A minibinder for transcription elongation factor 1 homolog

An asparagine, its amide able to both give and accept hydrogen bonds, sat in a cysteine-bearing loop of the target, the eukaryotic transcription elongation factor 1 homolog. The site combined this loop region with a nearby helix. All structures and binding outcomes here were computed, not measured.

Target: MGRRKSKRKPPPKKKMTGNLDTQFTCPFCNHEKSCDVKMDRARNTGVISCTVCLEEFQTPITYLSEAVDVYSDWIDACEAANQ

Starting binder: SRELREIQREVNELMRAYARLLRAFVHQQKAGPHYGGGPPVTADDAQALLDIVDRLKARLARVPDSEVKHRLMRTLRHHEETLQQIYDFLAANQ

Folding the sequences together gives this model.
Amino acid sequence: MGRRKSKRKPPPKKKMTGNLDTQFTCPFCNHEKSCDVKMDRARNTGVISCTVCLEEFQTPITYLSEAVDVYSDWIDACEAANQ
Amino acid sequence: SRELREIQREVNELMRAYARLLRAFVHQQKAGPHYGGGPPVTADDAQALLDIVDRLKARLARVPDSEVKHRLMRTLRHHEETLQQIYDFLAANQ
Repeated sequence: MGRRKSKRKPPPKKKMTGNLDTQFTCPFCNHEKSCDVKMDRARNTGVISCTVCLEEFQTPITYLSEAVDVYSDWIDACEAANQ
Repeated sequence: SRELREIQREVNELMRAYARLLRAFVHQQKAGPHYGGGPPVTADDAQALLDIVDRLKARLARVPDSEVKHRLMRTLRHHEETLQQIYDFLAANQ
């Protein structure tokens, strides 16, 4: 079991690097950084859509939800449809 | 081709595993180490997915050029980039 060596110097910032939690790859067309997430907290609804192929998905959210939760729900829904 | 379809299936599995890892990672960073009830995300979790990426890239490189091959390679390179960032962060902060 191999380990990938890091080329990085001393530790990065204690917080996550800035774009990982908003840059998602579309599960239909596989274009990276193509997904737009809208979190309507007043209606407890998250909507994610691909700006390239225009596929979209809507799922309930809570006040604790993040954009990545909407994306994860979309990925899970795609798997269920393929079964 | 059969090989491309098999690689596509494994890329889909990788994307699912990545989404779960990213979700756990984001919540761990926002809410603290005890969020979600499971063990913390580690650099080894990211490394496991990077190993999968490496294997799939090597298999895909041997397939004749096609639009599907180039799409899958782009997907793998993007996931490699983001997984490396997650790995580097976790390794530096463990």

The binder's first helix lay against target Val68, Tyr71 and Ile75. Its third helix met target Leu20, Thr25, Glu32 and that asparagine, Asn30. Each candidate was made from the current lead and compared with it.

Following A92S, the binder was predicted to hold about as tightly as before. Binder Ala92, late in helix 3, only grazed target Pro12, and the serine found no steady partner. The starting design remained the current lead.

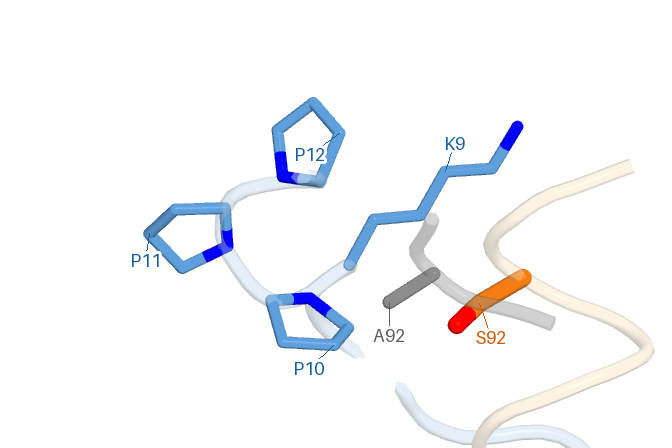
A92S near target Pro10, Pro11 and Pro12, with the old side chain gray, the new one orange and target residues blue. The close-ups each come from a single predicted structure, whose polar contacts are dashed; the text follows the consensus of the predictions, so the two can differ.

Per the model, H78F probably raised affinity. In helix 3, His78 had rested on target Glu32 and Lys33; phenylalanine kept both and reached Gln23. Its larger, nonpolar ring plausibly covered their hydrocarbon stems better. Binder Gln8 also gained a hydrogen bond to target Asn30, while binder Ile86 left target Leu20. This became the current lead.

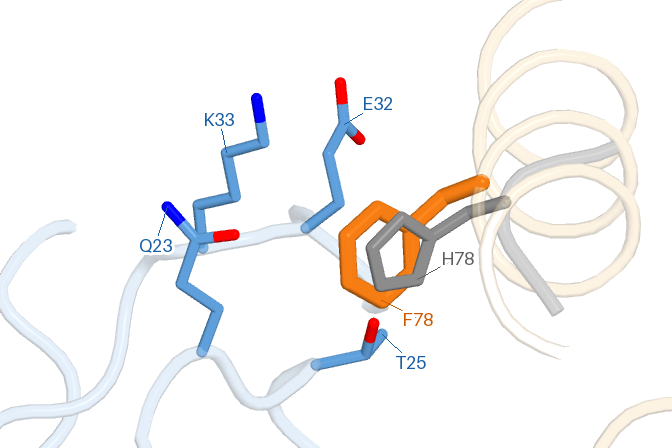
H78F among target Gln23, Thr25, Glu32 and Lys33.

I read Q8R/R71I/T75A/Y87R as a predicted gain for binding. In helix 1, Arg8 kept the glutamine's hydrogen bond to target Asn30 and also reached the backbone of target Phe28. In helix 3, Ile71 still packed on target Asn30 and His31 but gave up the arginine's salt bridge to Glu32. Ala75 lost the threonine's bond to the Asn30 backbone, and position 87 made no steady contact either way. Binder Asn12 and Leu72 newly engaged Asn30, so smaller side chains may have let the loop settle closer. No mutation could be credited alone, and all four entered the current lead.

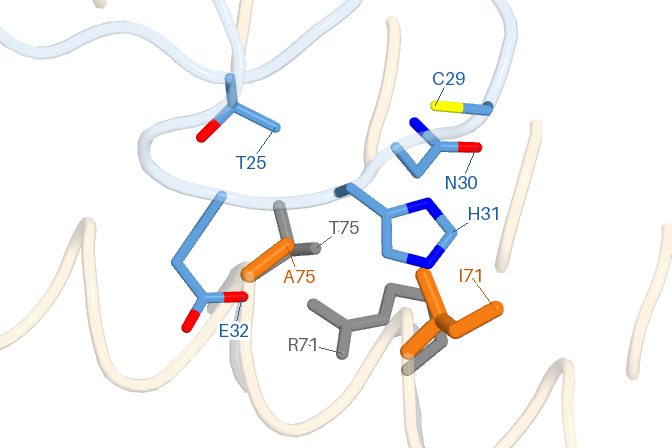
R71I and T75A beside target Thr25, Asn30, His31 and Glu32.

The N12K/L22F/Q85E/F89Y variant was predicted to bind far less strongly, and the model could not place it reliably. Binder Asn12 had bonded to target Asn30 and binder Leu22 had packed on target Val68, whereas the other two positions were peripheral. A lost bond or a crowding ring could have been responsible.

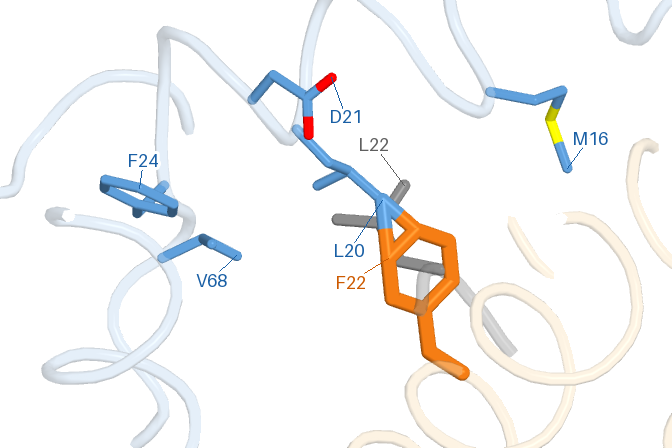
L22F near target Leu20, Phe24 and Val68.

With V11N/L22V/K30M/R74I, the modelled association seemed to deteriorate. Binder Met30 and Ile74 still touched target Glu66 and Glu32, respectively, but neither could form the former salt bridge. Met30 also lost the lysine's bond to the target Leu64 backbone. Binder Val22 retained target Val68 and added Leu20, while position 11 still only brushed the target. Losing charge pairing was a plausible cause.

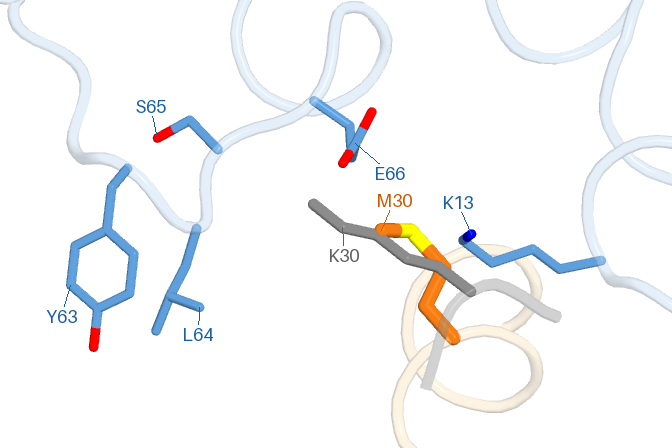
K30M beside target Leu64, Ser65 and Glu66.

What R8Y/I71L/L72Y/T82V produced was much weaker predicted binding. Binder Tyr8 made none of the arginine's hydrogen bonds, and binder Asn12 let go of target Asn30. Binder Leu71 and Val82 preserved the earlier packing, and Tyr72 added its own bond to Asn30, which apparently could not replace the network from helix 1.

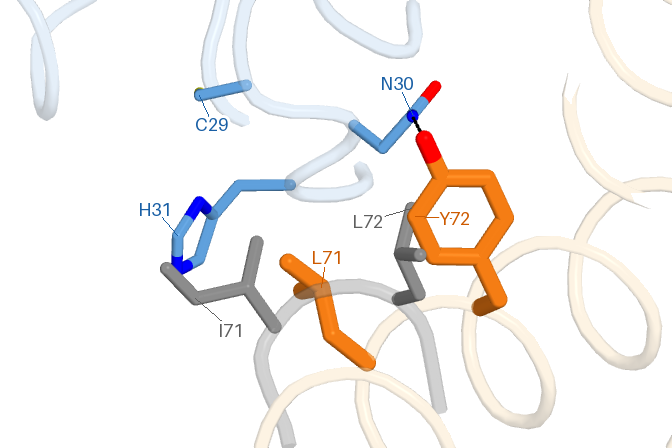
I71L and L72Y against target Cys29, Asn30 and His31.

Following F89I, binding was expected to stay about level. Binder Phe89, late in helix 3, had skimmed target Lys14 and Lys15. Isoleucine packed on target Met16 instead, as did binder Gln29, but this extra contact at the edge seemed to matter little. The current lead stood.

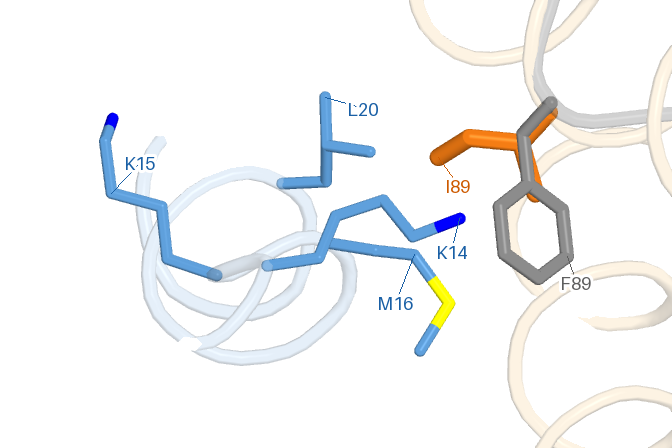
F89I near target Lys14, Lys15 and Met16.

Per the model, A19G/L22K/L72F/F78A probably cut affinity sharply, leaving no trustworthy arrangement. Binder Ala19 had nestled against target Tyr71, Ser72 and Ile75. Glycine removed that methyl group and tends to loosen helices, while lysine brought charge toward target Val68. The candidate also enlarged binder Leu72 beside target Asn30 and stripped away the Phe78 ring, so the blame could not be divided.

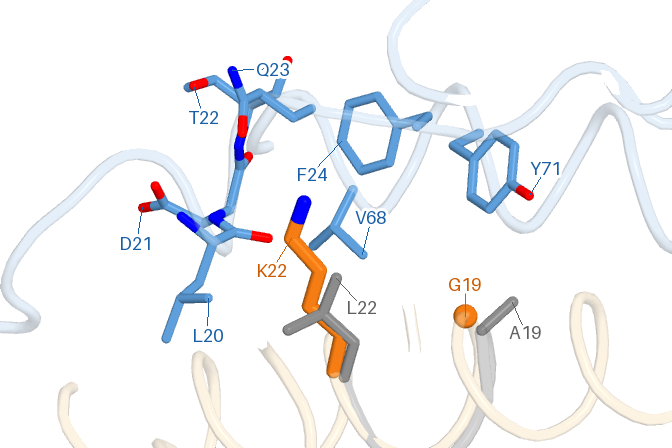
L22K and A19G laid onto the earlier pose, near target Leu20, Phe24, Val68 and Tyr71.

As I saw it, R8Q/R16Q/K30S/F78L was a large predicted loss. Binder positions 8, 16 and 30 all lost steady contact, including the salt bridges to target Glu79 and Glu66. Binder Leu78 retained only target Gln23, and the pose shifted. The long basic side chains had probably secured helix 1 along its length.

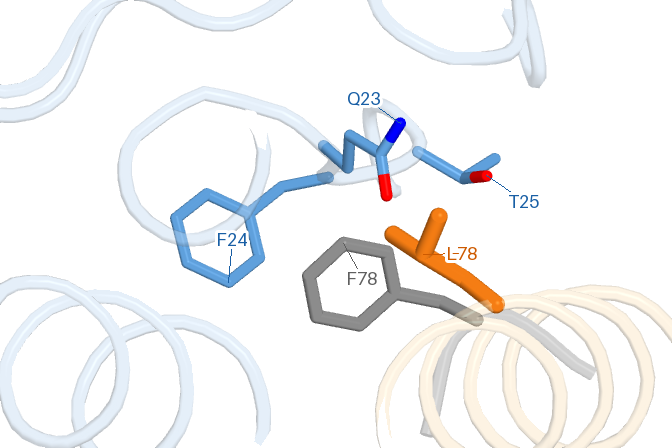
F78L near target Gln23, Phe24 and Thr25, with the old binder laid onto the new pose.

The R8V/A19T/K30I/N93E variant was expected to bind much less strongly, and no dependable complex was predicted. Valine and isoleucine could not supply the hydrogen bonds of binder Arg8 and Lys30, and threonine added a branch where Ala19 met the target helix. Binder Asn93 had had no steady contact to lose.

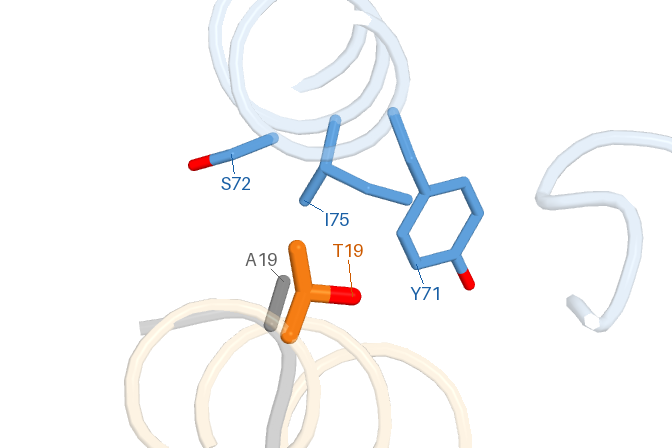
A19T laid onto the earlier pose, facing target Tyr71, Ser72 and Ile75.

With L22E/P33I/L72M/Q85I, the predicted association seemed to deteriorate badly, yielding no credible pose. Binder Glu22 would have faced hydrophobic target Val68, near acidic Asp21, an unpromising setting for a carboxylate. Binder Leu72 had packed on target Asn30, so its replacement may also have mattered; loop residue Pro33 and Gln85 had offered little contact.

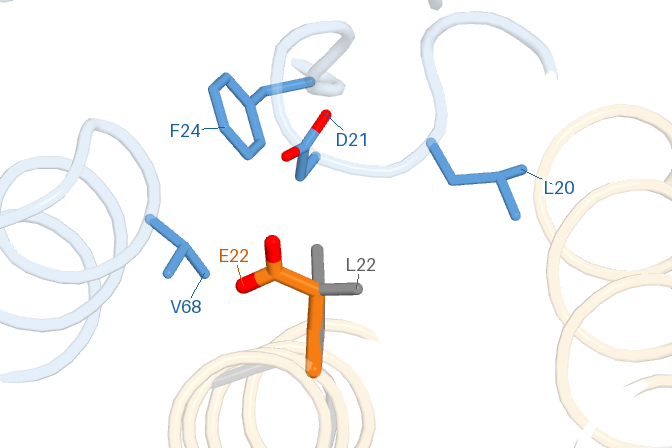
L22E laid onto the earlier pose, near target Leu20, Asp21, Phe24 and Val68.

What Y18W/R23E/V26A/F89L produced was far weaker computed binding, again without a reliable placement. Binder Arg23 and Val26 had both packed on target Val68. Glutamate risked repulsion from target Asp69 and Asp73, and alanine offered less packing surface. Binder Tyr18 and Phe89 had made only glancing contacts.

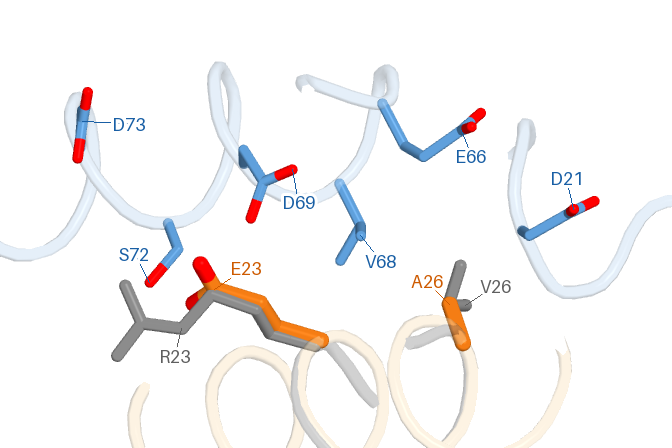
R23E and V26A laid onto the earlier pose, near target Glu66, Val68, Asp69 and Asp73.

Following K30L/L72F/H79Y/Q85N, the binder was predicted to hold far less tightly. Binder Leu30 touched target Glu66 but lacked the lysine's polar bonds, Tyr79 largely withdrew from target Thr25, and position 85 remained marginal. Binder Phe72 still met target Asn30, but binder Arg8 and Asn12 lost their bonds to that loop, perhaps because the new rings displaced it.

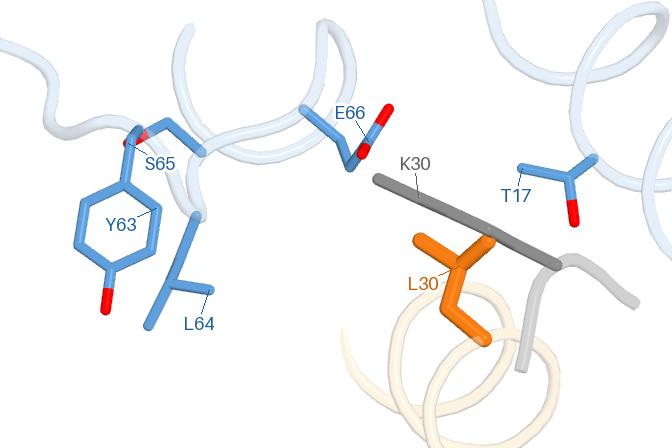
K30L beside target Leu64, Ser65 and Glu66.

Per the model, I7V/G36T/V53A/F89Y probably left affinity about unchanged. Binder positions 7, 36 and 53 had no steady target contact before or after. Binder Tyr89 packed on target Lys14 and Met16, again suggesting a tolerant edge. The mutations were not kept.

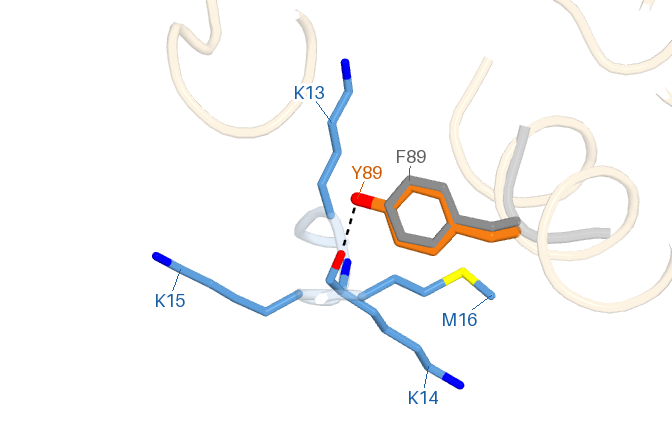
F89Y near target Lys13, Lys14, Lys15 and Met16.

To my eye, A19V/I71R/Q85E/N93E was a heavy predicted loss. Binder Val19 kept the alanine's partners, Arg71 traded packing on target Asn30 for a bond to the Cys29 backbone, and the new glutamates scarcely engaged. Binder Val26, Lys30 and His79 each lost a contact, so the bulkier valine may have nudged the helices out of position.

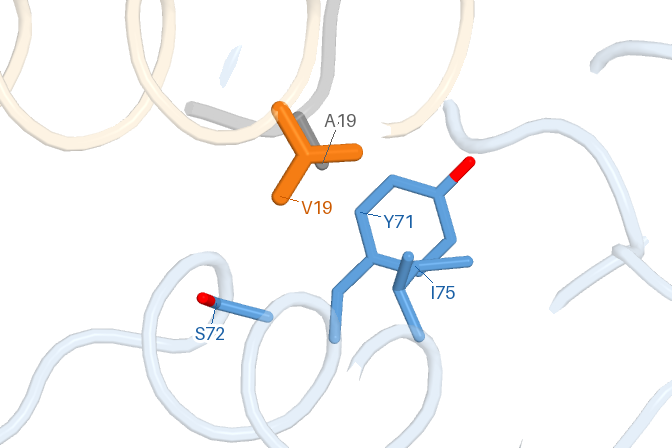
A19V against target Tyr71, Ser72 and Ile75.

The M15E/P33G/H79E/F89Y variant was predicted to bind less strongly. Binder Glu15 kept target Thr25 and bonded to target Tyr71, but lost the methionine's packing on Pro27. Binder Glu79 only brushed Thr25, Tyr89 moved to target Lys13, and position 33 stayed out of contact. The patch around Thr25 seemed to prefer neutral packing to carboxylates.

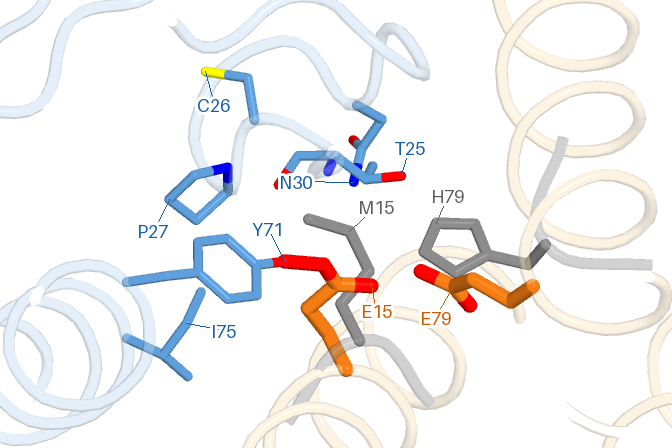
M15E and H79E near target Thr25, Pro27 and Tyr71.

The best design overall carried Q8R/R71I/T75A/H78F/Y87R. It was predicted to bind far better than the start, with a confidently modelled interface.

Final binder: SRELREIRREVNELMRAYARLLRAFVHQQKAGPHYGGGPPVTADDAQALLDIVDRLKARLARVPDSEVKHILMRALRFHEETLQQIRDFLAANQ

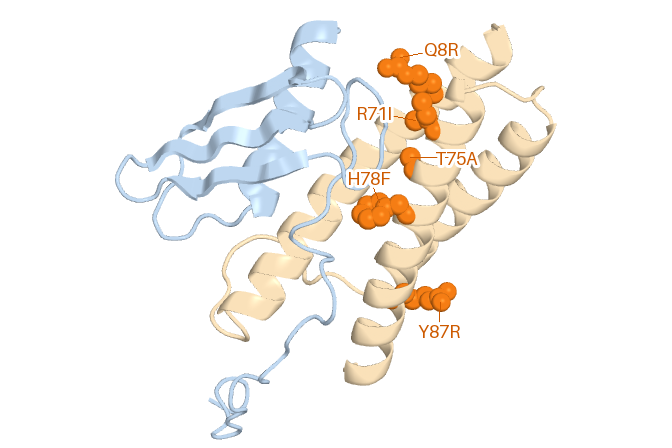
The final complex, target pale blue and binder pale orange, with side chains that differ from the start as orange spheres.

The predictions favored surrounding target Asn30 with hydrogen bonds from binder Arg8 and Asn12 and aliphatic packing from Ile71 and Leu72. They favored phenylalanine at binder position 78, the only gain traced to a single mutation. Along helix 1, they favored a small Ala19, nonpolar Met15, Leu22 and Val26, and basic side chains facing acids: binder Arg16 to target Glu79 and Lys30 to Glu66, matched in helix 3 by Arg74 to Glu32. Binder positions 89 and 92 tolerated change. Although the evidence came from grouped mutations, the predictions argued against removing those salt bridges, crowding binder positions 19 and 72, or placing charge against the hydrophobic surfaces of target Val68 and Pro27.